User: The target is the lichenan-specific phosphotransferase enzyme IIA component from Bacillota.

Target sequence: MEENANTVETGFNEQYIFKLISLSGDARSDIYKAFELVRNKEYEEAEKYLKKADEYIIKAHNLQTNFIQKEAQGIHMEINLLTIHAQDHLMTTLLSKDMIKYMIDMQKEINELKDKSNNCKGAEF

Starting minibinder sequence: SPLIVIARMLIRIVLIMLDRAEDNPDMRDEADAIRIVVERLKDEAKDAEKSGDDDEAEEIVLRLIFLMRYLPYLPSYYRSQHDDDDDDD

Folding the sequences together gives this model.
Amino acid sequence: MEENANTVETGFNEQYIFKLISLSGDARSDIYKAFELVRNKEYEEAEKYLKKADEYIIKAHNLQTNFIQKEAQGIHMEINLLTIHAQDHLMTTLLSKDMIKYMIDMQKEINELKDKSNNCKGAEF
Amino acid sequence: SPLIVIARMLIRIVLIMLDRAEDNPDMRDEADAIRIVVERLKDEAKDAEKSGDDDEAEEIVLRLIFLMRYLPYLPSYYRSQHDDDDDDD
């Protein structure tokens, strides 16, 4: 572990930014892994990764909800362009979740059609 | 101040988005919290205009931009949770 951070400043806004980006990235990675598993017909394992991604997304949503609730209570938290950029990571992750559902449905249909074609060839005996 | 003009425009946009969001029961509690924040920012913008405080005006604009990005996310988030038929809740 490197020691170049002898003046690291840690605050709620920096933790919020890091957590939101981190949770969003982990969810997006699990979403893409789930699709790879669907392509290989590993549907049960794919579902485990989608549920993990949902857990990360729920945690990220709760971070934003907590931020808004504190603001409504009059607790003003620091906000800057990095705070807003962190929201982009969550937005792209949610878009990935929506899109991957359609891709998974299509891939399952492709897998099914390939299975039917192979069964017809096998039945020629 | 250009920042105050921008802030007033953003307040109008966020209020329109809130009116649409409050029609969805899933989003109502979060929309209510955002409305409290927007009404406070509206008052703060009036104070910043009177005092000529551009630093305050800039902070108000950034908070409104944050809200403008958060509000459109909510329908997508709740749609994603609603479309998952595997939930037992």

All structures, and every verdict on whether binding rises, falls or holds, are computed rather than measured.

The first round makes L62F and Y70L in the binder's third helix. Leu62 only grazes target Ile79, Leu81 and Ile84, while Tyr70 rests against target Gln64 and Ile68. Is the pair expected to increase affinity?

Expert: No; a decrease is expected, so the starting design stays. The mutant cannot be placed reliably on the target, and either mutation could be responsible.

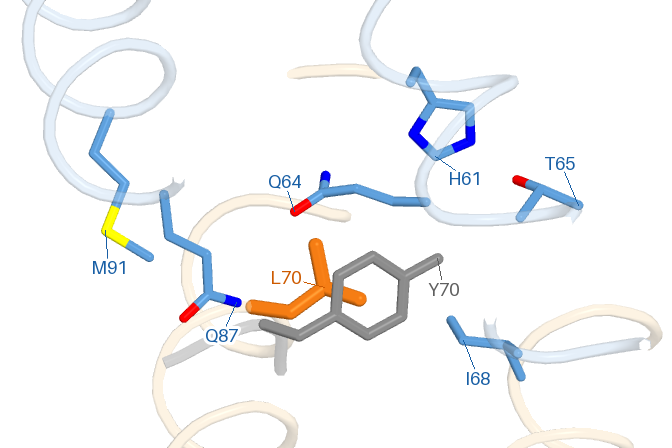
Y70L is shown with the old side chain gray, the new one orange, and target residues, including Gln64, Thr65 and Ile68, blue. Only one of the repeated predictions is pictured each time, with dashes for its possible hydrogen bonds; the description keeps to bonds found in a majority of the models.

User: Binder Tyr73, on the same helix, hydrogen-bonds to target His61 and lies against it, Leu90 and Leu94. Explain what Y73L does to predicted binding.

Expert: It impairs predicted binding and is dropped. No dependable bound structure emerges, but leucine lacks both the ring and the hydroxyl, which plausibly suit a patch that mixes histidine with leucines.

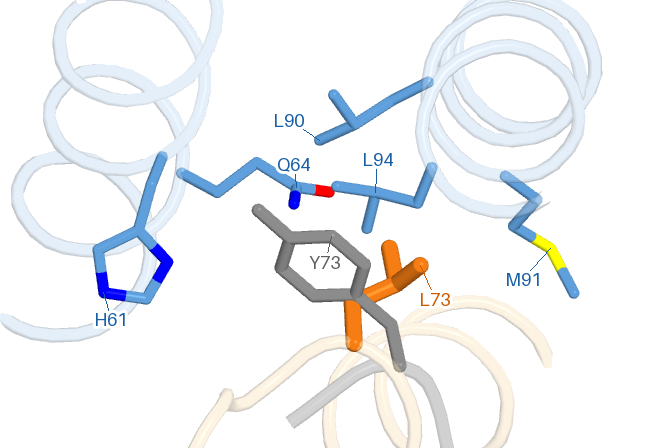
Y73L is shown near target His61, Leu90 and Leu94.

User: Binder Arg63 forms a salt bridge with target Glu71, hydrogen-bonds to the Met77 backbone and touches Ile79. Binder Phe66 nestles among target Phe67, Ile68, Ile79, Thr83 and Gln87. Is modelled binding lower or higher after R63Q and F66L?

Expert: Lower, so neither is kept. Removing a charge or shrinking a nonpolar side chain could each be costly, but the binder's placement is too uncertain to tell.

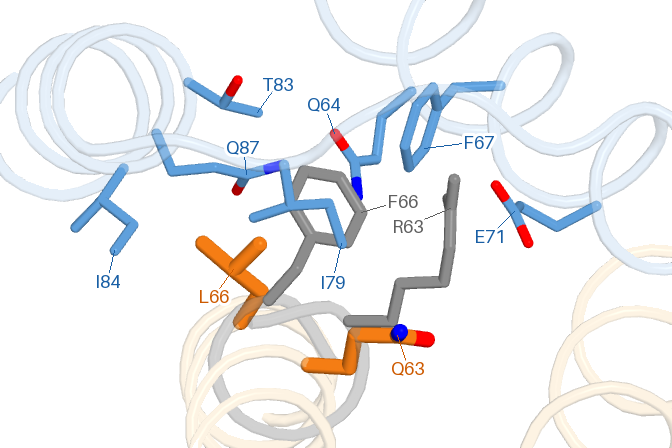
F66L and R63Q appear with target Phe67, Glu71, Ile79 and Gln87.

User: Near the binder's C-terminus, Asp84 sits close to the similarly charged target Asp54, and binder Asp86 has no lasting contact. Are D84E and D86E expected to increase affinity?

Expert: No; essentially no change is expected, and the starting design stands. Binder Glu84 still neighbors target Asp54, and binder Glu86 finds no partner. Longer side chains with the same charge probably leave any repulsion in place.

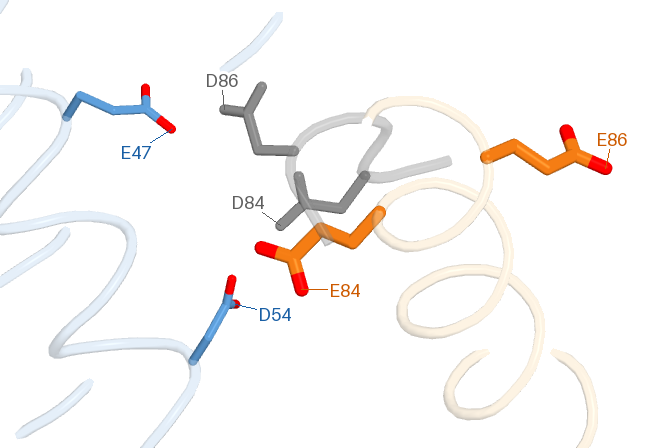
D84E and D86E are drawn with target Glu47 and Asp54.

User: Binder Arg69 touches target Ile84 and forms a salt bridge with Asp88. Binder Ser76 skims target Leu94, and binder Ser80 skims target Lys97 and Lys101. What do R69Q, S76E and S80Q do to predicted binding?

Expert: They enhance it in the prediction, giving the best design so far. Gln69 hydrogen-bonds to target Asp88 and the Ile84 backbone. Glu76 and Gln80 both reach target Leu94, with Gln80 also bonding to its backbone. Binder Arg79 gains a salt bridge to target Asp98, although Glu76 brings a like charge near that residue. The added contacts may outweigh this repulsion, but no single mutation can take the credit.

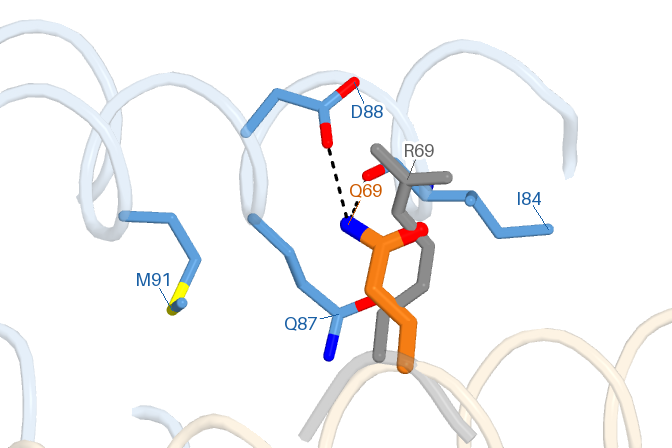
R69Q is shown beside target Ile84, Gln87, Asp88 and Met91.

User: In this new design, Leu62 grazes target Ile79, Leu81 and Ile84, Phe66 meets target Phe67, Ile79, Thr83 and Gln87, and Gln69 has those hydrogen bonds. Is computed binding lower or higher after L62E, F66M and Q69R?

Expert: Far lower, and all are discarded. There is no trustworthy structure to inspect. A charge beside nonpolar target residues, the loss of an aromatic ring and the return to arginine could each contribute.

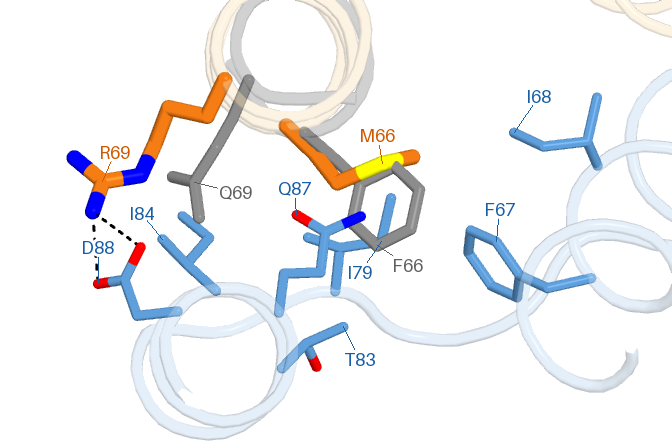
F66M and Q69R appear with target Phe67, Ile79, Ile84 and Asp88.

User: So binder Gln69 still bonds to target Asp88 and the Ile84 backbone. Is Q69K expected to increase affinity?

Expert: Yes, an increase is expected, and Q69K is carried forward. Lys69 forms a salt bridge with target Asp88 and lies along Ile84 and Gln87. Elsewhere, binder Leu62 settles against target Ile84 and binder Tyr70 bonds to target Thr65. Binder Glu76 no longer crowds target Asp98, though binder Ile34 loosens from target Ile68. Lysine probably suits the site by pairing a nonpolar stem with a charged tip. Arginine made the same salt bridge, so shape may matter too.

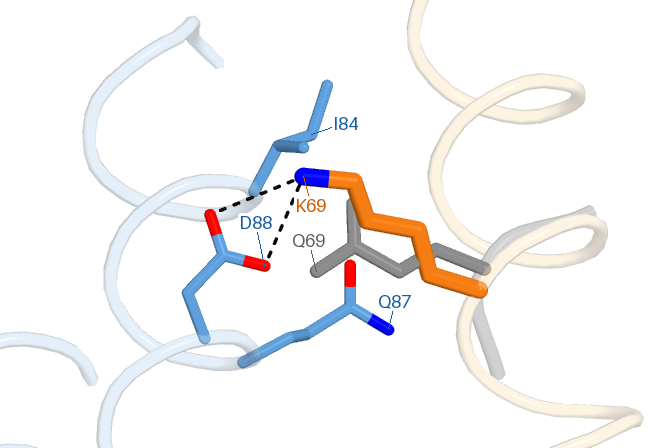
Q69K is shown with target Ile84, Gln87 and Asp88.

User: Ala33, on the binder's second helix, brushes target Ile68 and Ala72. Binder Tyr70 contacts target Gln64 and Ile68 and bonds to Thr65. Explain the predicted effect of A33L with Y70F.

Expert: They greatly impair predicted binding and are left behind. The complex is too uncertain to show why. Extra bulk at binder position 33 and the missing hydroxyl at 70 are both candidates.

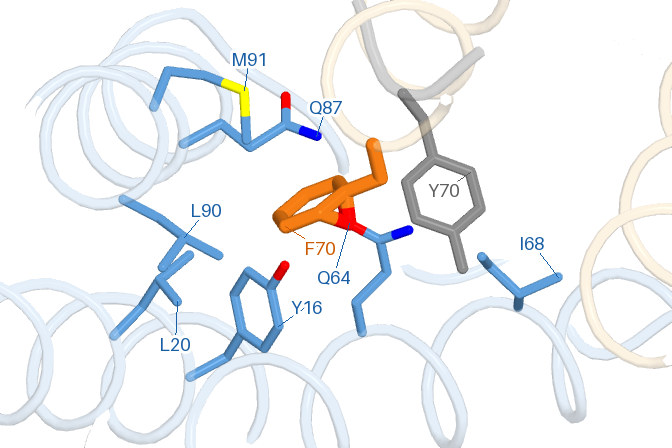
Y70F is drawn among target residues including Gln64, Ile68 and Gln87.

User: Binder Leu62 rests on target Ile79, Leu81 and Ile84. Binder Tyr73 bonds to target His61 and covers Leu90, Met91 and Leu94, while binder Tyr77 leans on target Ile57 and His61. Is modelled binding lower or higher after L62I, Y73L and Y77F?

Expert: Much lower, so none is adopted. Ile62 keeps only target Ile79, and Leu73 only target Met91. Phe77 retains its partners and adds target Ile58, and binder Asp83 gains a salt bridge to target Lys101. Y73L is the likeliest cause, since it was also unfavorable alone.

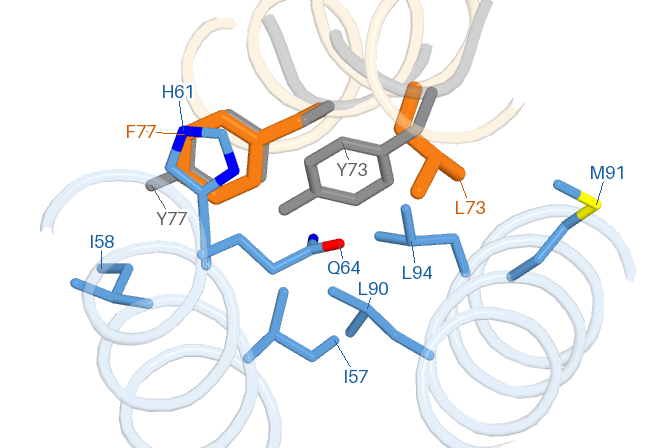
Y73L and Y77F appear with target Ile57, Ile58, His61 and Met91.

User: With binder Leu62 again on target Ile79, Leu81 and Ile84, is L62I alone expected to increase affinity?

Expert: No; about the same affinity is expected, and Leu62 stays. Ile62 touches only target Ile79. Target Ile68 trades contact with binder Phe66 for binder Ala33 and Ile34, and binder Tyr70 loses its bond to target Thr65. These shifts seem tolerable, which points to the tyrosine mutations as the previous round's problem.

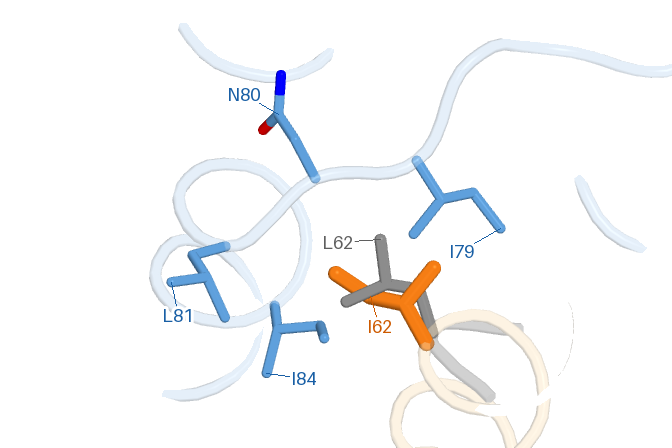
L62I is shown near target Ile79, Asn80, Leu81 and Ile84.

User: Binder Ala33 makes only glancing contact with target Ile68 and Ala72. What does A33L by itself do to predicted binding?

Expert: It leaves predicted binding essentially unchanged and is not kept. Leu33 reaches target Ala72 and binder Arg63 meets target His76, while binder Tyr70 loses its bond to target Thr65. There appears to be room for leucine, so suspicion in the earlier pairing falls on Y70F.

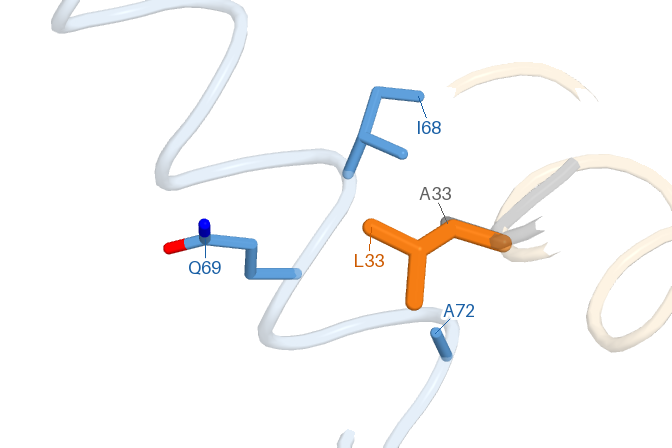
A33L is drawn with target Ile68, Gln69 and Ala72.

User: Binder Tyr73 and Tyr77 sit against target His61 and its nonpolar neighbors, and binder Arg79 pairs with target Asp98. Is computed binding lower or higher after Y73S, Y77F and R79H?

Expert: Far lower, and the best design so far is unchanged. None of the new residues holds a lasting contact, and binder Gln80 loses its bond to the target Leu94 backbone. This stretch of helix seems to disengage, and gains elsewhere, such as binder Lys69 against target Met91, apparently cannot compensate. The mutations' separate shares are unknown.

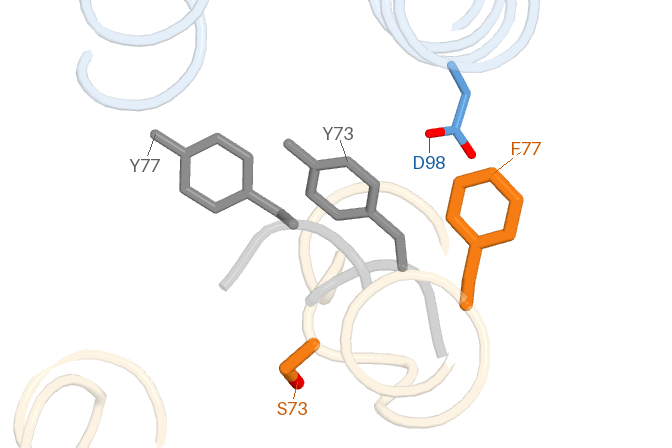
Y73S and Y77F are shown with target Asp98, the old binder overlaid on the new pose.

User: Binder Leu62 lies on target Ile79, Leu81 and Ile84, and binder Tyr70 engages target Gln64, Thr65 and Ile68. Are L62I and Y70F together expected to increase affinity?

Expert: No; a large decrease is expected, and both are dropped. No reliable arrangement is found for the complex. Because L62I alone made little difference, losing the tyrosine hydroxyl is the more probable cause.

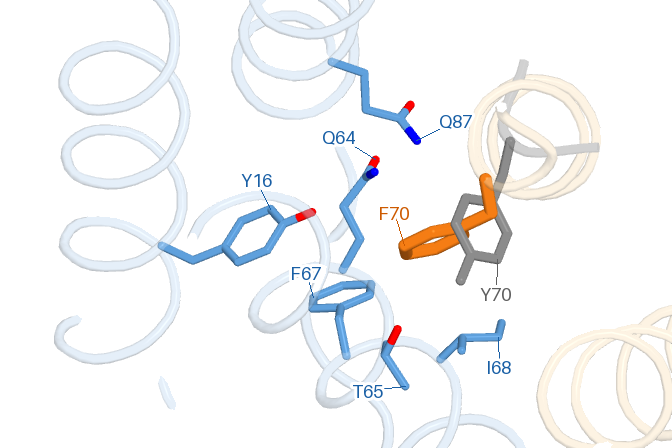
Y70F appears with target Gln64, Thr65, Phe67 and Ile68.

User: On the binder's second helix, Ile34 just brushes target Ile68, and Val37 rests on target Glu71 and Ala72. Explain what I34V and V37I do to modelled binding.

Expert: They enhance modelled binding, and both join the best design so far. Val34 remains marginal, while Ile37 keeps the old partners and adds target Ile68. Binder Phe66 also gains target Ile84. Isoleucine's extra carbon plausibly fills a small gap, although the pair's effects are not separated.

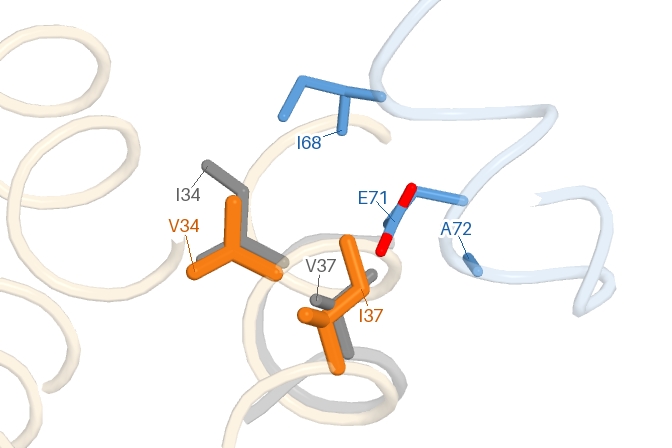
V37I and I34V are shown with target Ile68, Glu71 and Ala72.

User: Binder Ile37 now spans target Ile68, Glu71 and Ala72. Is predicted binding lower or higher after I37Y?

Expert: Much lower, so Ile37 stays. Tyr37 keeps target Glu71 and Ala72 but loses Ile68. Farther away, binder Tyr73 lets go of target His61, which meets binder Tyr70 instead, and binder Leu62 slips from target Ile84 to Asn80. The large ring may push the binder out of alignment.

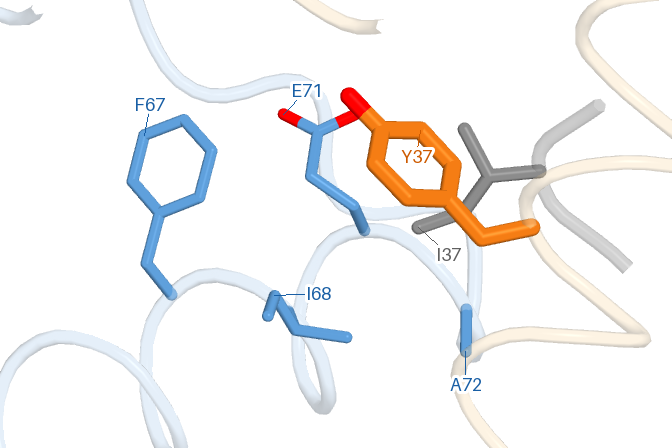
I37Y is drawn beside target Phe67, Ile68, Glu71 and Ala72.

User: Binder Phe66 is surrounded by target Phe67, Ile68, Ile79, Thr83, Ile84 and Gln87, and its backbone bonds to Gln87. Is F66L expected to increase affinity?

Expert: No; little change is expected, and Phe66 is retained. Leu66 still touches target Phe67, Ile79 and Gln87 and keeps the backbone bond, so a smaller nonpolar residue seems sufficient. That hints at R63Q as the problem in the earlier pair, though the surrounding design has since changed.

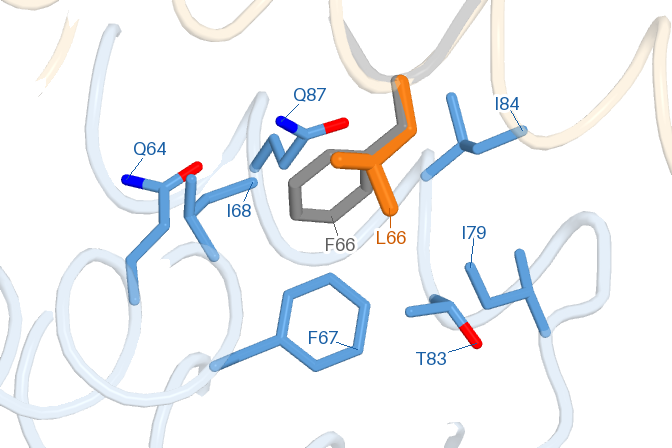
F66L appears among target Phe67, Ile79, Thr83 and Gln87.

User: Binder Tyr70 lies against target Gln64 and Ile68 and bonds to Thr65. What does Y70F alone do to predicted binding?

Expert: It severely impairs predicted binding and is rejected. Phe70 touches the same target residues but cannot make the hydrogen bond. Binder Tyr73 loses target His61, which bonds to binder Glu30 instead, and binder Tyr77 loses target Ile57. The hydroxyl may help position the whole helix. The Thr65 bond alone cannot explain the result, since it vanished with L62I and with A33L at little cost.

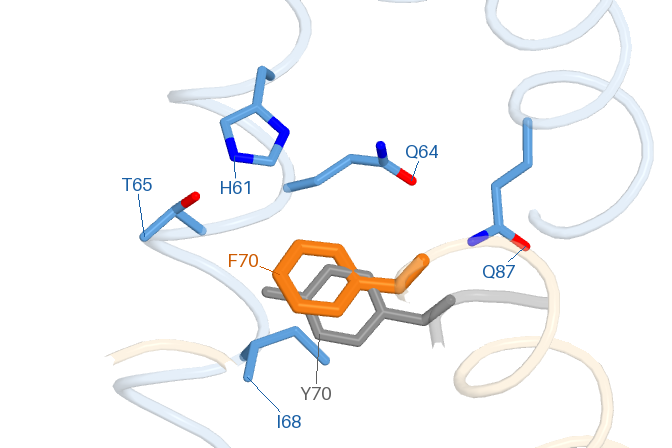
Y70F is shown with target His61, Gln64, Thr65 and Ile68.

User: Which design is best overall?

Expert: The one carrying I34V, V37I, R69K, S76E and S80Q relative to the start. It is predicted to bind far better, with a confidently modelled interface.

Final sequence: SPLIVIARMLIRIVLIMLDRAEDNPDMRDEADAVRIIVERLKDEAKDAEKSGDDDEAEEIVLRLIFLMKYLPYLPEYYRQQHDDDDDDD

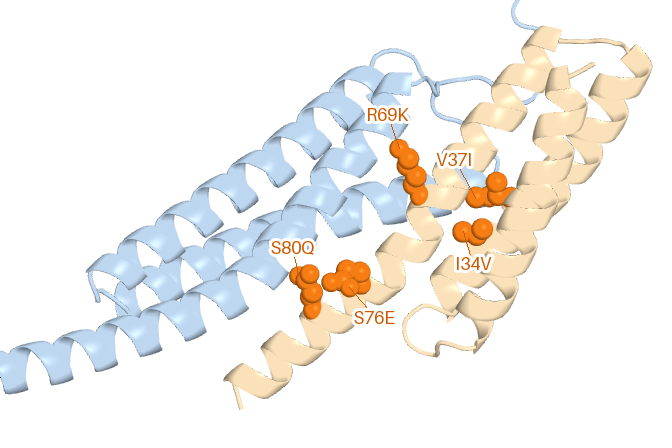
The whole final complex shows the target in pale blue, the binder in pale orange and the side chains that differ from the start as orange spheres.

User: What does this target want from a binder?

Expert: The predictions favor tyrosines at binder positions 70 and 73, offering rings and hydroxyls to the partly polar surface around target His61, Thr65, Ile68 and Leu94. They favor lysine over glutamine at binder position 69, opposite target Asp88, and a medium-sized branched residue such as isoleucine at 37, against target Ile68 and Ala72.

The nonpolar patch around target Ile79 is more forgiving, accepting leucine or isoleucine at binder position 62 and phenylalanine or leucine at 66. Binder Arg63 and Arg79, facing target Glu71 and Asp98, and binder Gln80, at target Leu94, look worth keeping, though the evidence comes from combined mutations.

The predictions argue against removing the hydroxyl at binder position 70, shrinking 73 or placing a bulky ring at 37, and show no gain from lengthening the acidic side chains at 84 and 86.